# Designing a minibinder for DndE

The target is the DNA sulfur modification protein DndE, from Pseudomonadota.

Target sequence: MTIDNVRVSKQGRDQLSRLKARTGIGQWNILCRWALCISLAEEGNPRAVAGGERPIEMTWRTFGGEYADVYLAMITERCAHDGLELSPSVLSEQLHAHIHRGIGYLAGDPSIKSIDHLIQKALAVSHGDRAPT

Starting binder sequence: MKFRKIKKRVIKIVEKKKEKKKDIKPEKKKILKKMLKKLKKNEDEDIDFKTFIKFVMLVDYVLNI

A model of the two together, with the target as the first chain:
Amino acid sequence: MTIDNVRVSKQGRDQLSRLKARTGIGQWNILCRWALCISLAEEGNPRAVAGGERPIEMTWRTFGGEYADVYLAMITERCAHDGLELSPSVLSEQLHAHIHRGIGYLAGDPSIKSIDHLIQKALAVSHGDRAPT
Amino acid sequence: MKFRKIKKRVIKIVEKKKEKKKDIKPEKKKILKKMLKKLKKNEDEDIDFKTFIKFVMLVDYVLNI
């Protein structure tokens, strides 16, 4: 297995707590998967996550569930596109950087006030589809 | 990017999970059906990464939220 754990910084946990309160989504793995996807869709490389406390920790299996292979394939493809090594350490480092960037994007977006707003953000990710009006 | 194999794998996972989860709300089933139709329509064609990410997020919504 390439990635063993997903660990979230203290700042990331505080941001997830605000997202939980706003959306009603009580499971960290769901919020972290959405955070990963939002960051993977964003251009530019995420910053490395600073060292420190990791108050949230989950296994890779808990993070991805039955779809863990899909998330692994997505981070692998993003790293290849970015010209990075596809080693276990690089994939893990990049996964965590993307998750933390995505958490920041979601928590810092004032338009996300409920679960419905999260869904609208997912619908807006594709450049090929226009929003229905 | 070449996402054809990954796309086919996602379609299989979604179809398997759909069979397993019996209490999916009708509105979510409708979203899932439209999404699978789009993915299968272009099954032999490559899919851009952002469009694929959108489908993954929607699958997570339909099946887990």

All structures and binding outcomes here are computed predictions, not experimental measurements.

## Variant 1: K17D and I65Y

Briefly: what do these binder replacements do to predicted binding?

Result: No real effect, so the starting sequence remains the working design. D17 trades a salt bridge with target E66 for a like-charge encounter, but hydrogen-bonds to target Y67. Y65 keeps target I30 and I115 and adds I25. Gains and losses may cancel.

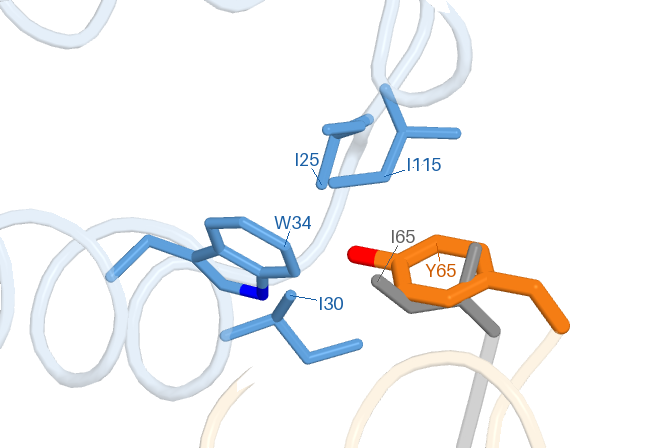
I65Y, with the old side chain gray, the new one orange, and target I25, I30, W34 and I115 blue. Here and below, any dashes link polar atoms that lie close in one sampled model; the discussion ignores those that don't recur across predictions.

## Variant 2: V56M

Is V56M predicted to strengthen or weaken binding?

Result: Strengthen it, and this becomes the working design. Valine in the binder's third helix touches target Y71 and M74, while methionine also reaches Y67 and V70. Its longer, flexible side chain probably fills this hydrophobic patch better.

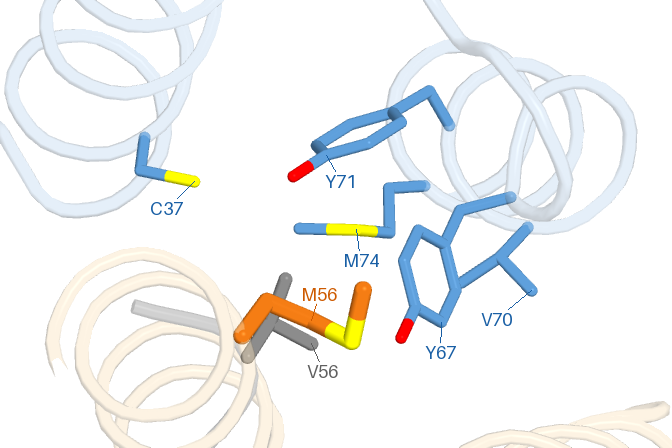
V56M beside target Y67, V70, Y71 and M74.

## Variant 3: I65Y

In predicted binding, is I65Y alone an improvement or a regression over the working design?

Result: A regression. The binder's terminal isoleucine now contacts target I25, I30 and I115, so tyrosine adds no partner and loses I30. The ring may fit poorly here.

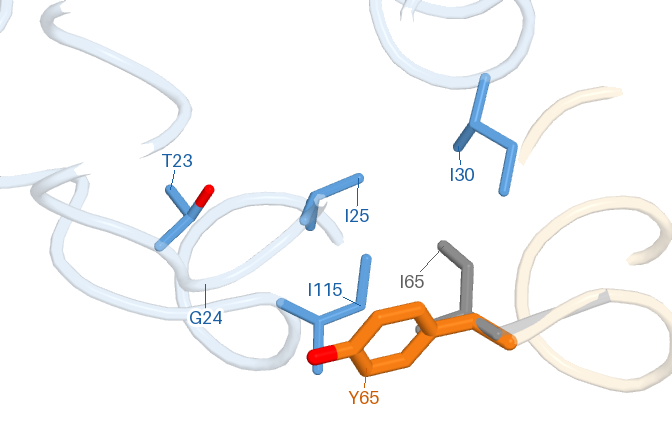
I65Y beside target I25, I30 and I115.

## Variant 4: L58N

Does L58N make this a weaker binder in the model?

Result: Yes, a weaker one. Leucine rests against target L123, which asparagine only grazes. A polar amide may suit this nonpolar spot badly, and asparagine is also a poor helix former.

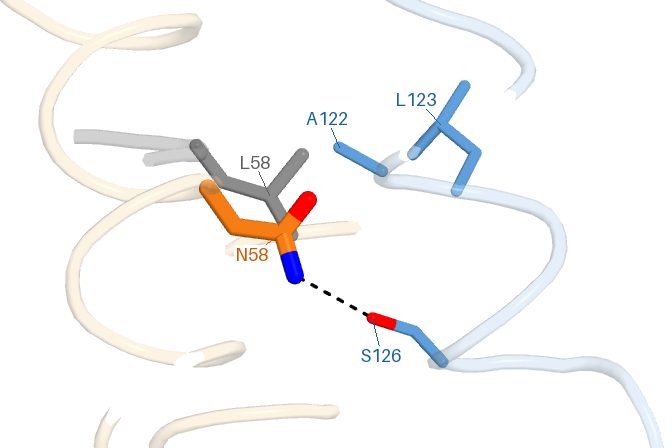
L58N beside target A122, L123 and S126.

## Variant 5: F52Q and D60Q

True or false: this variant and the working design are predicted to bind about equally.

Result: True, and neither replacement is kept. Q52 gives up phenylalanine's packing on target V70 and M74. Q60 loses the salt bridge to target R33, but lies against R33 and W34 and hydrogen-bonds to Y71, which may compensate.

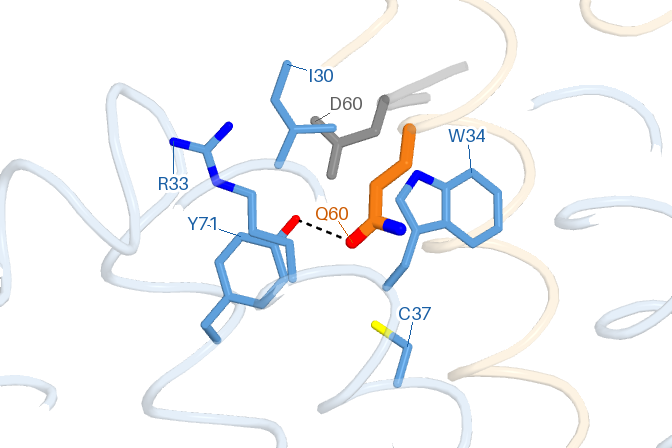
D60Q beside target R33, W34 and Y71.

## Variant 6: I53V

What is the likely effect of I53V?

Result: Likely no real change in predicted binding, so I53 stays. Valine keeps target C37, L40 and A41 and also touches M74. This hydrophobic site seems to tolerate a slightly smaller branched side chain.

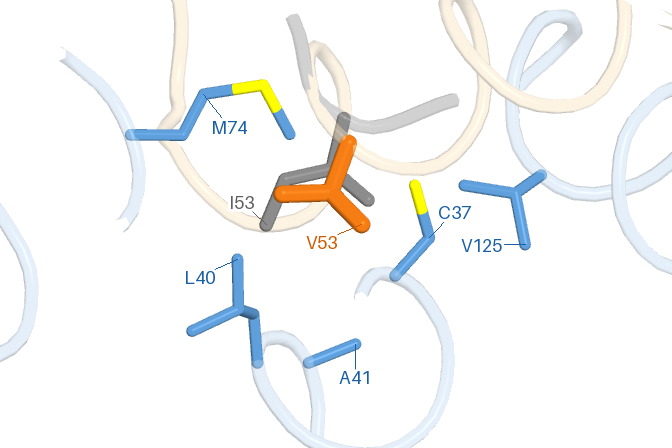
I53V beside target C37, L40, A41 and M74.

## Variant 7: K17R and K50E

Briefly: how do these replacements affect predicted binding?

Result: They leave it about the same and are not kept. Arginine preserves the salt bridge to target E66. E50 loses lysine's bridge to target D129 and most contact with A41, suggesting that these contribute little.

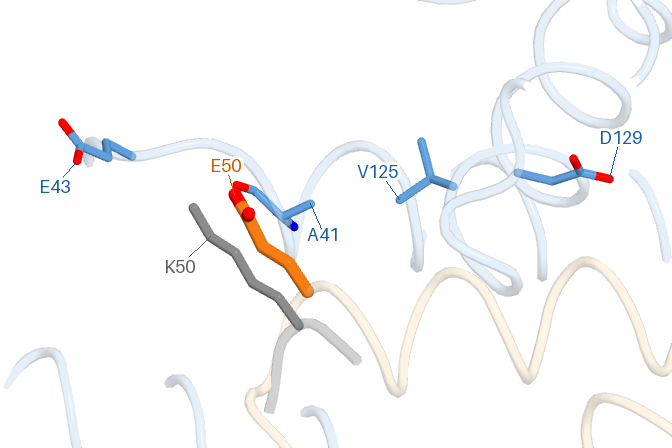
K50E beside target A41 and D129.

## Variant 8: F3Q and M56A

Is this pair predicted to strengthen or weaken binding?

Result: Weaken it. Q3 largely loses phenylalanine's contact with target E77. A56 retains target M74 but cannot reach Y67, V70 or Y71. Emptying that patch is a plausible cause, consistent with variant 2, though F3Q may contribute.

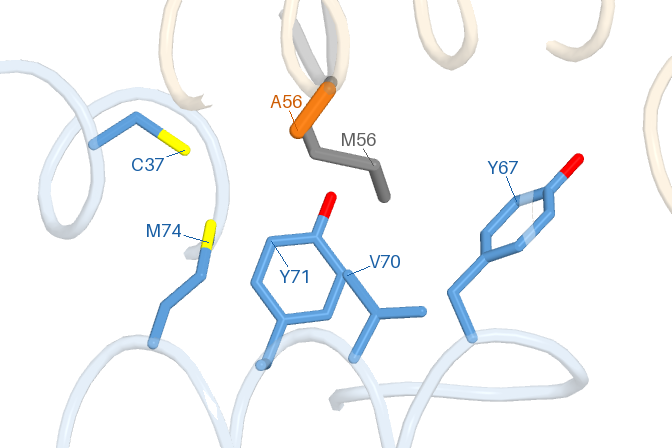
M56A beside target Y67, V70, Y71 and M74.

## Variant 9: K50M and T51I

Is this variant a predicted improvement or a regression?

Result: Neither; it performs on par and is not kept. M50 holds target A41 without the D129 salt bridge, which again looks dispensable. T51 only brushes target S126, and isoleucine finds no lasting partner.

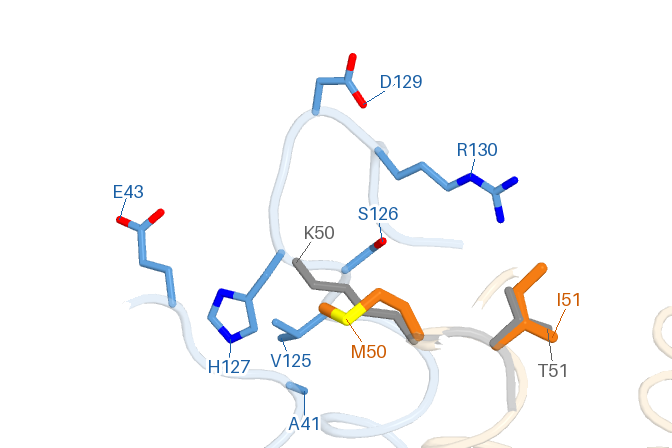
K50M and T51I near target A41, S126 and D129.

## Variant 10: D60V

Would D60V be expected to weaken binding?

Result: Yes, greatly. Aspartate packs against target I30 and W34 and pairs with R33. With valine, the binder cannot be confidently placed. Since glutamine is tolerated in variant 5, lost polarity or valine's branched shape may matter more than lost charge.

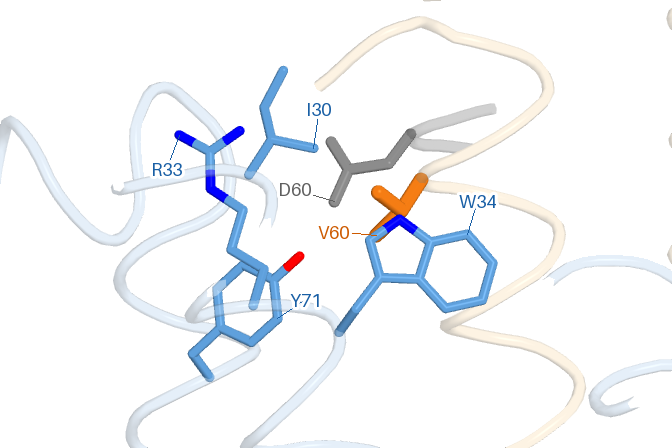
D60V beside target I30, R33 and W34.

## Variant 11: R9E and Y61H

True or false: predicted binding stays about equal with this pair.

Result: False; it gets worse. In the binder's first helix, E9 loses arginine's salt bridge to target D69, plausibly through charge repulsion. H61 keeps target I115 and I119 and adds a hydrogen bond to D116. Neither replacement's effect is isolated.

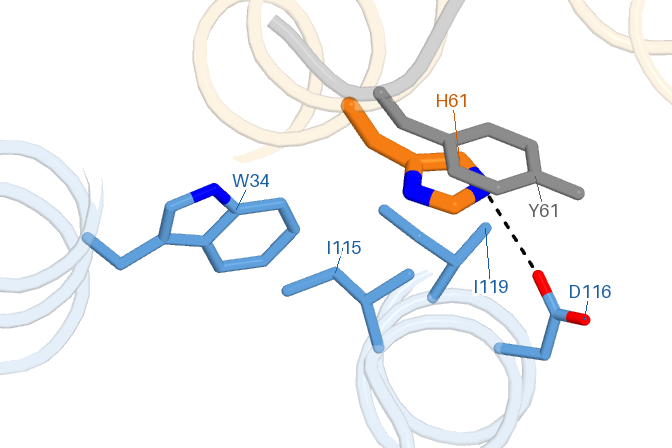
Y61H beside target I115, D116 and I119.

## Variant 12: F52K and K54Q

What is the likely effect of this pair?

Result: A predicted gain in binding, and both enter the working design. K52 exchanges packing on target V70 and M74 for a salt bridge with E77. Where K54 only packs against target L123, Q54 hydrogen-bonds to the backbone of A122 and L123 and touches V125 and S126. Either set of polar contacts could explain the gain.

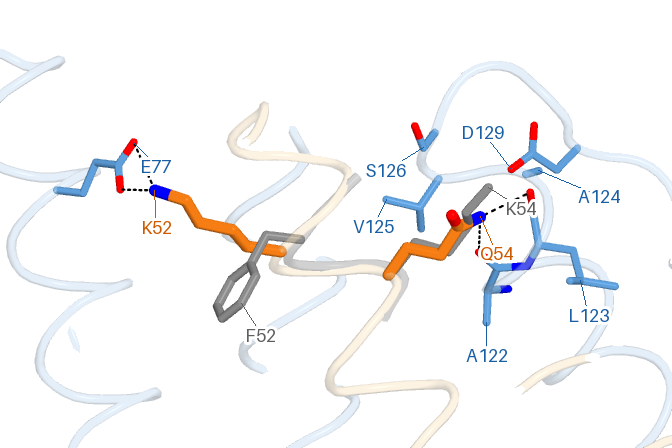
F52K and K54Q beside target E77, A122 and L123.

## Variant 13: V10I

Briefly: what does V10I do to predicted binding?

Result: Impairs it. Valine contacts target Y67, whereas isoleucine contacts V70 instead. The extra bulk may disturb the first helix's seating, though the contacts alone do not settle this.

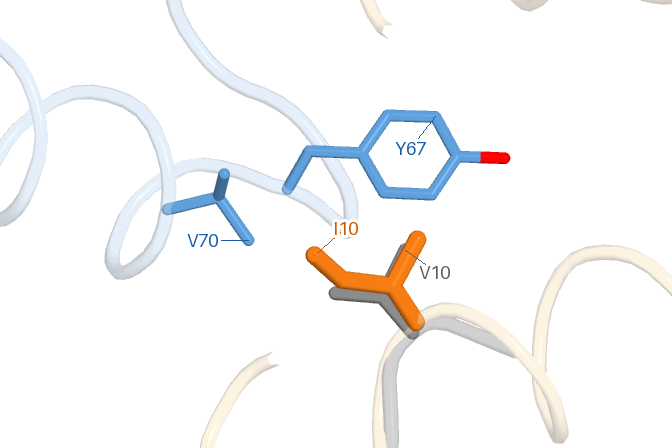
V10I beside target Y67 and V70.

## Variant 14: I53E

Is I53E predicted to strengthen or weaken binding?

Result: Weaken it greatly. Glutamate still touches target C37, L40, A41 and M74, losing only V125, but burying a charge among these nonpolar residues is probably costly. Binder V10 and V14 also lose target Y67.

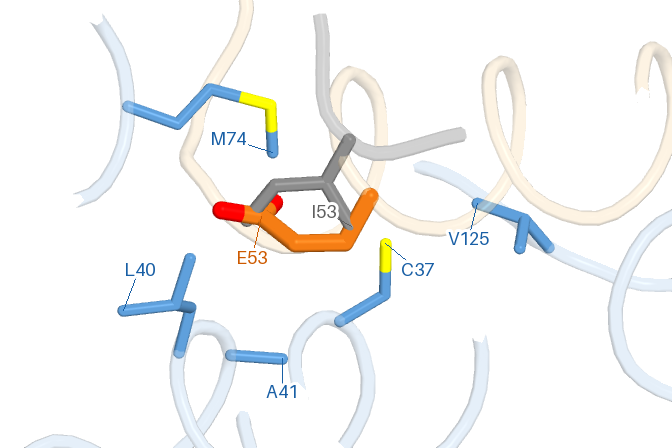
I53E beside target C37, L40, A41 and M74.

## Variant 15: K52Y

In predicted binding, is K52Y an improvement or a regression?

Result: A regression. Tyrosine forfeits the salt bridge to target E77 and makes no stable contact in return. This supports a role for lysine's positive charge in the working design.

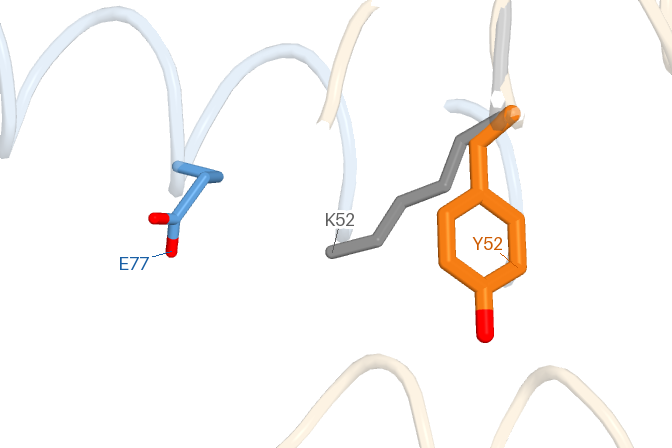
K52Y near target E77.

## Variant 16: R9K and Y61F

Do these replacements make a weaker binder in the model?

Result: Yes, far weaker. K9 keeps the charge yet loses the bridge to target D69. F61 retains target I119 and adds I115, but the binder shifts, and its V10, I13 and V14 leave target Y67. Arginine's reach, tyrosine's hydroxyl or both may matter.

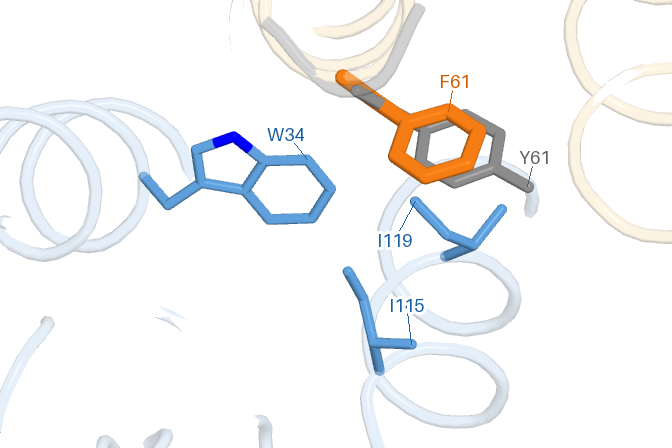
Y61F beside target W34, I115 and I119.

## Variant 17: L58A

True or false: L58A and the working design are predicted to bind about equally.

Result: False; the variant binds better in the prediction and becomes the working design. Alanine gives up most of leucine's contact with target L123, but binder Q54, D60 and Y61 gain packing on target L123, I30 and W34, respectively. Unlike asparagine, alanine is nonpolar and favors helices, and its small size may let its neighbors settle closer.

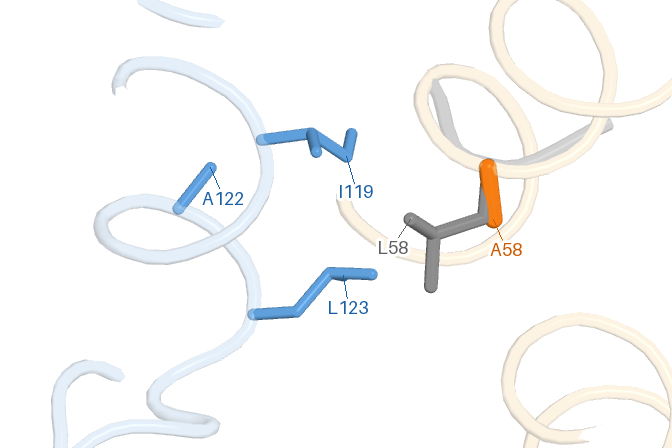
L58A beside target I119 and L123.

## Variant 18: D60E

What is the likely effect of D60E?

Result: A large predicted loss in binding. Glutamate keeps the salt bridge to target R33 and hydrogen-bonds to Y71, but loses I30. The binder shifts, shedding first-helix contacts with target Y67, D69 and V70. Length alone is an unlikely explanation, since the similarly sized glutamine is tolerated in variant 5. The placement of the charge may matter.

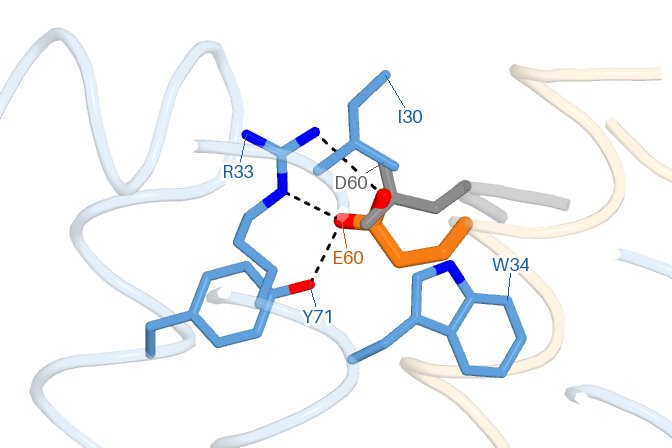
D60E beside target I30, R33, W34 and Y71.

## The final design

The best design is variant 17, carrying F52K, K54Q, V56M and L58A. It is predicted to bind far better than the start, with a confidently modelled interface.

Final sequence: MKFRKIKKRVIKIVEKKKEKKKDIKPEKKKILKKMLKKLKKNEDEDIDFKTKIQFMMAVDYVLNI

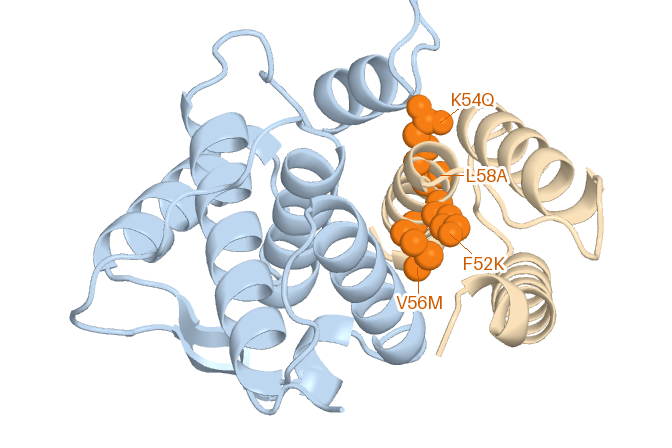
The final complex, with the target pale blue, the binder pale orange and the side chains that differ from the start as orange spheres.

## What this target wants

The predictions favor a hydrophobic core on the binder's third helix. Position 53 suits isoleucine or valine against target C37, L40, A41 and M74, and position 56 suits methionine reaching target Y67, V70, Y71 and M74. Binder F49 and M57, never replaced, extend this core. Valine at 10 and isoleucine at 65 fare better than the bulkier alternatives tried, and alanine is preferred at 58.

Around the core, the predictions favor binder D60 paired with target R33, K52 with target E77, and Q54 against the backbone of target A122. Binder R9, beside target D69, and Y61, beside target W34 and D116, are best retained, although they are only tested together. Positions 17, 50 and 51 appear tolerant.

The predictions argue against a buried negative charge at 53, valine or glutamate at 60, asparagine at 58, tyrosine at 52 and probably a short side chain at 56. Even conservative replacements deserve caution, because several coincide with the first helix losing its hold on target Y67.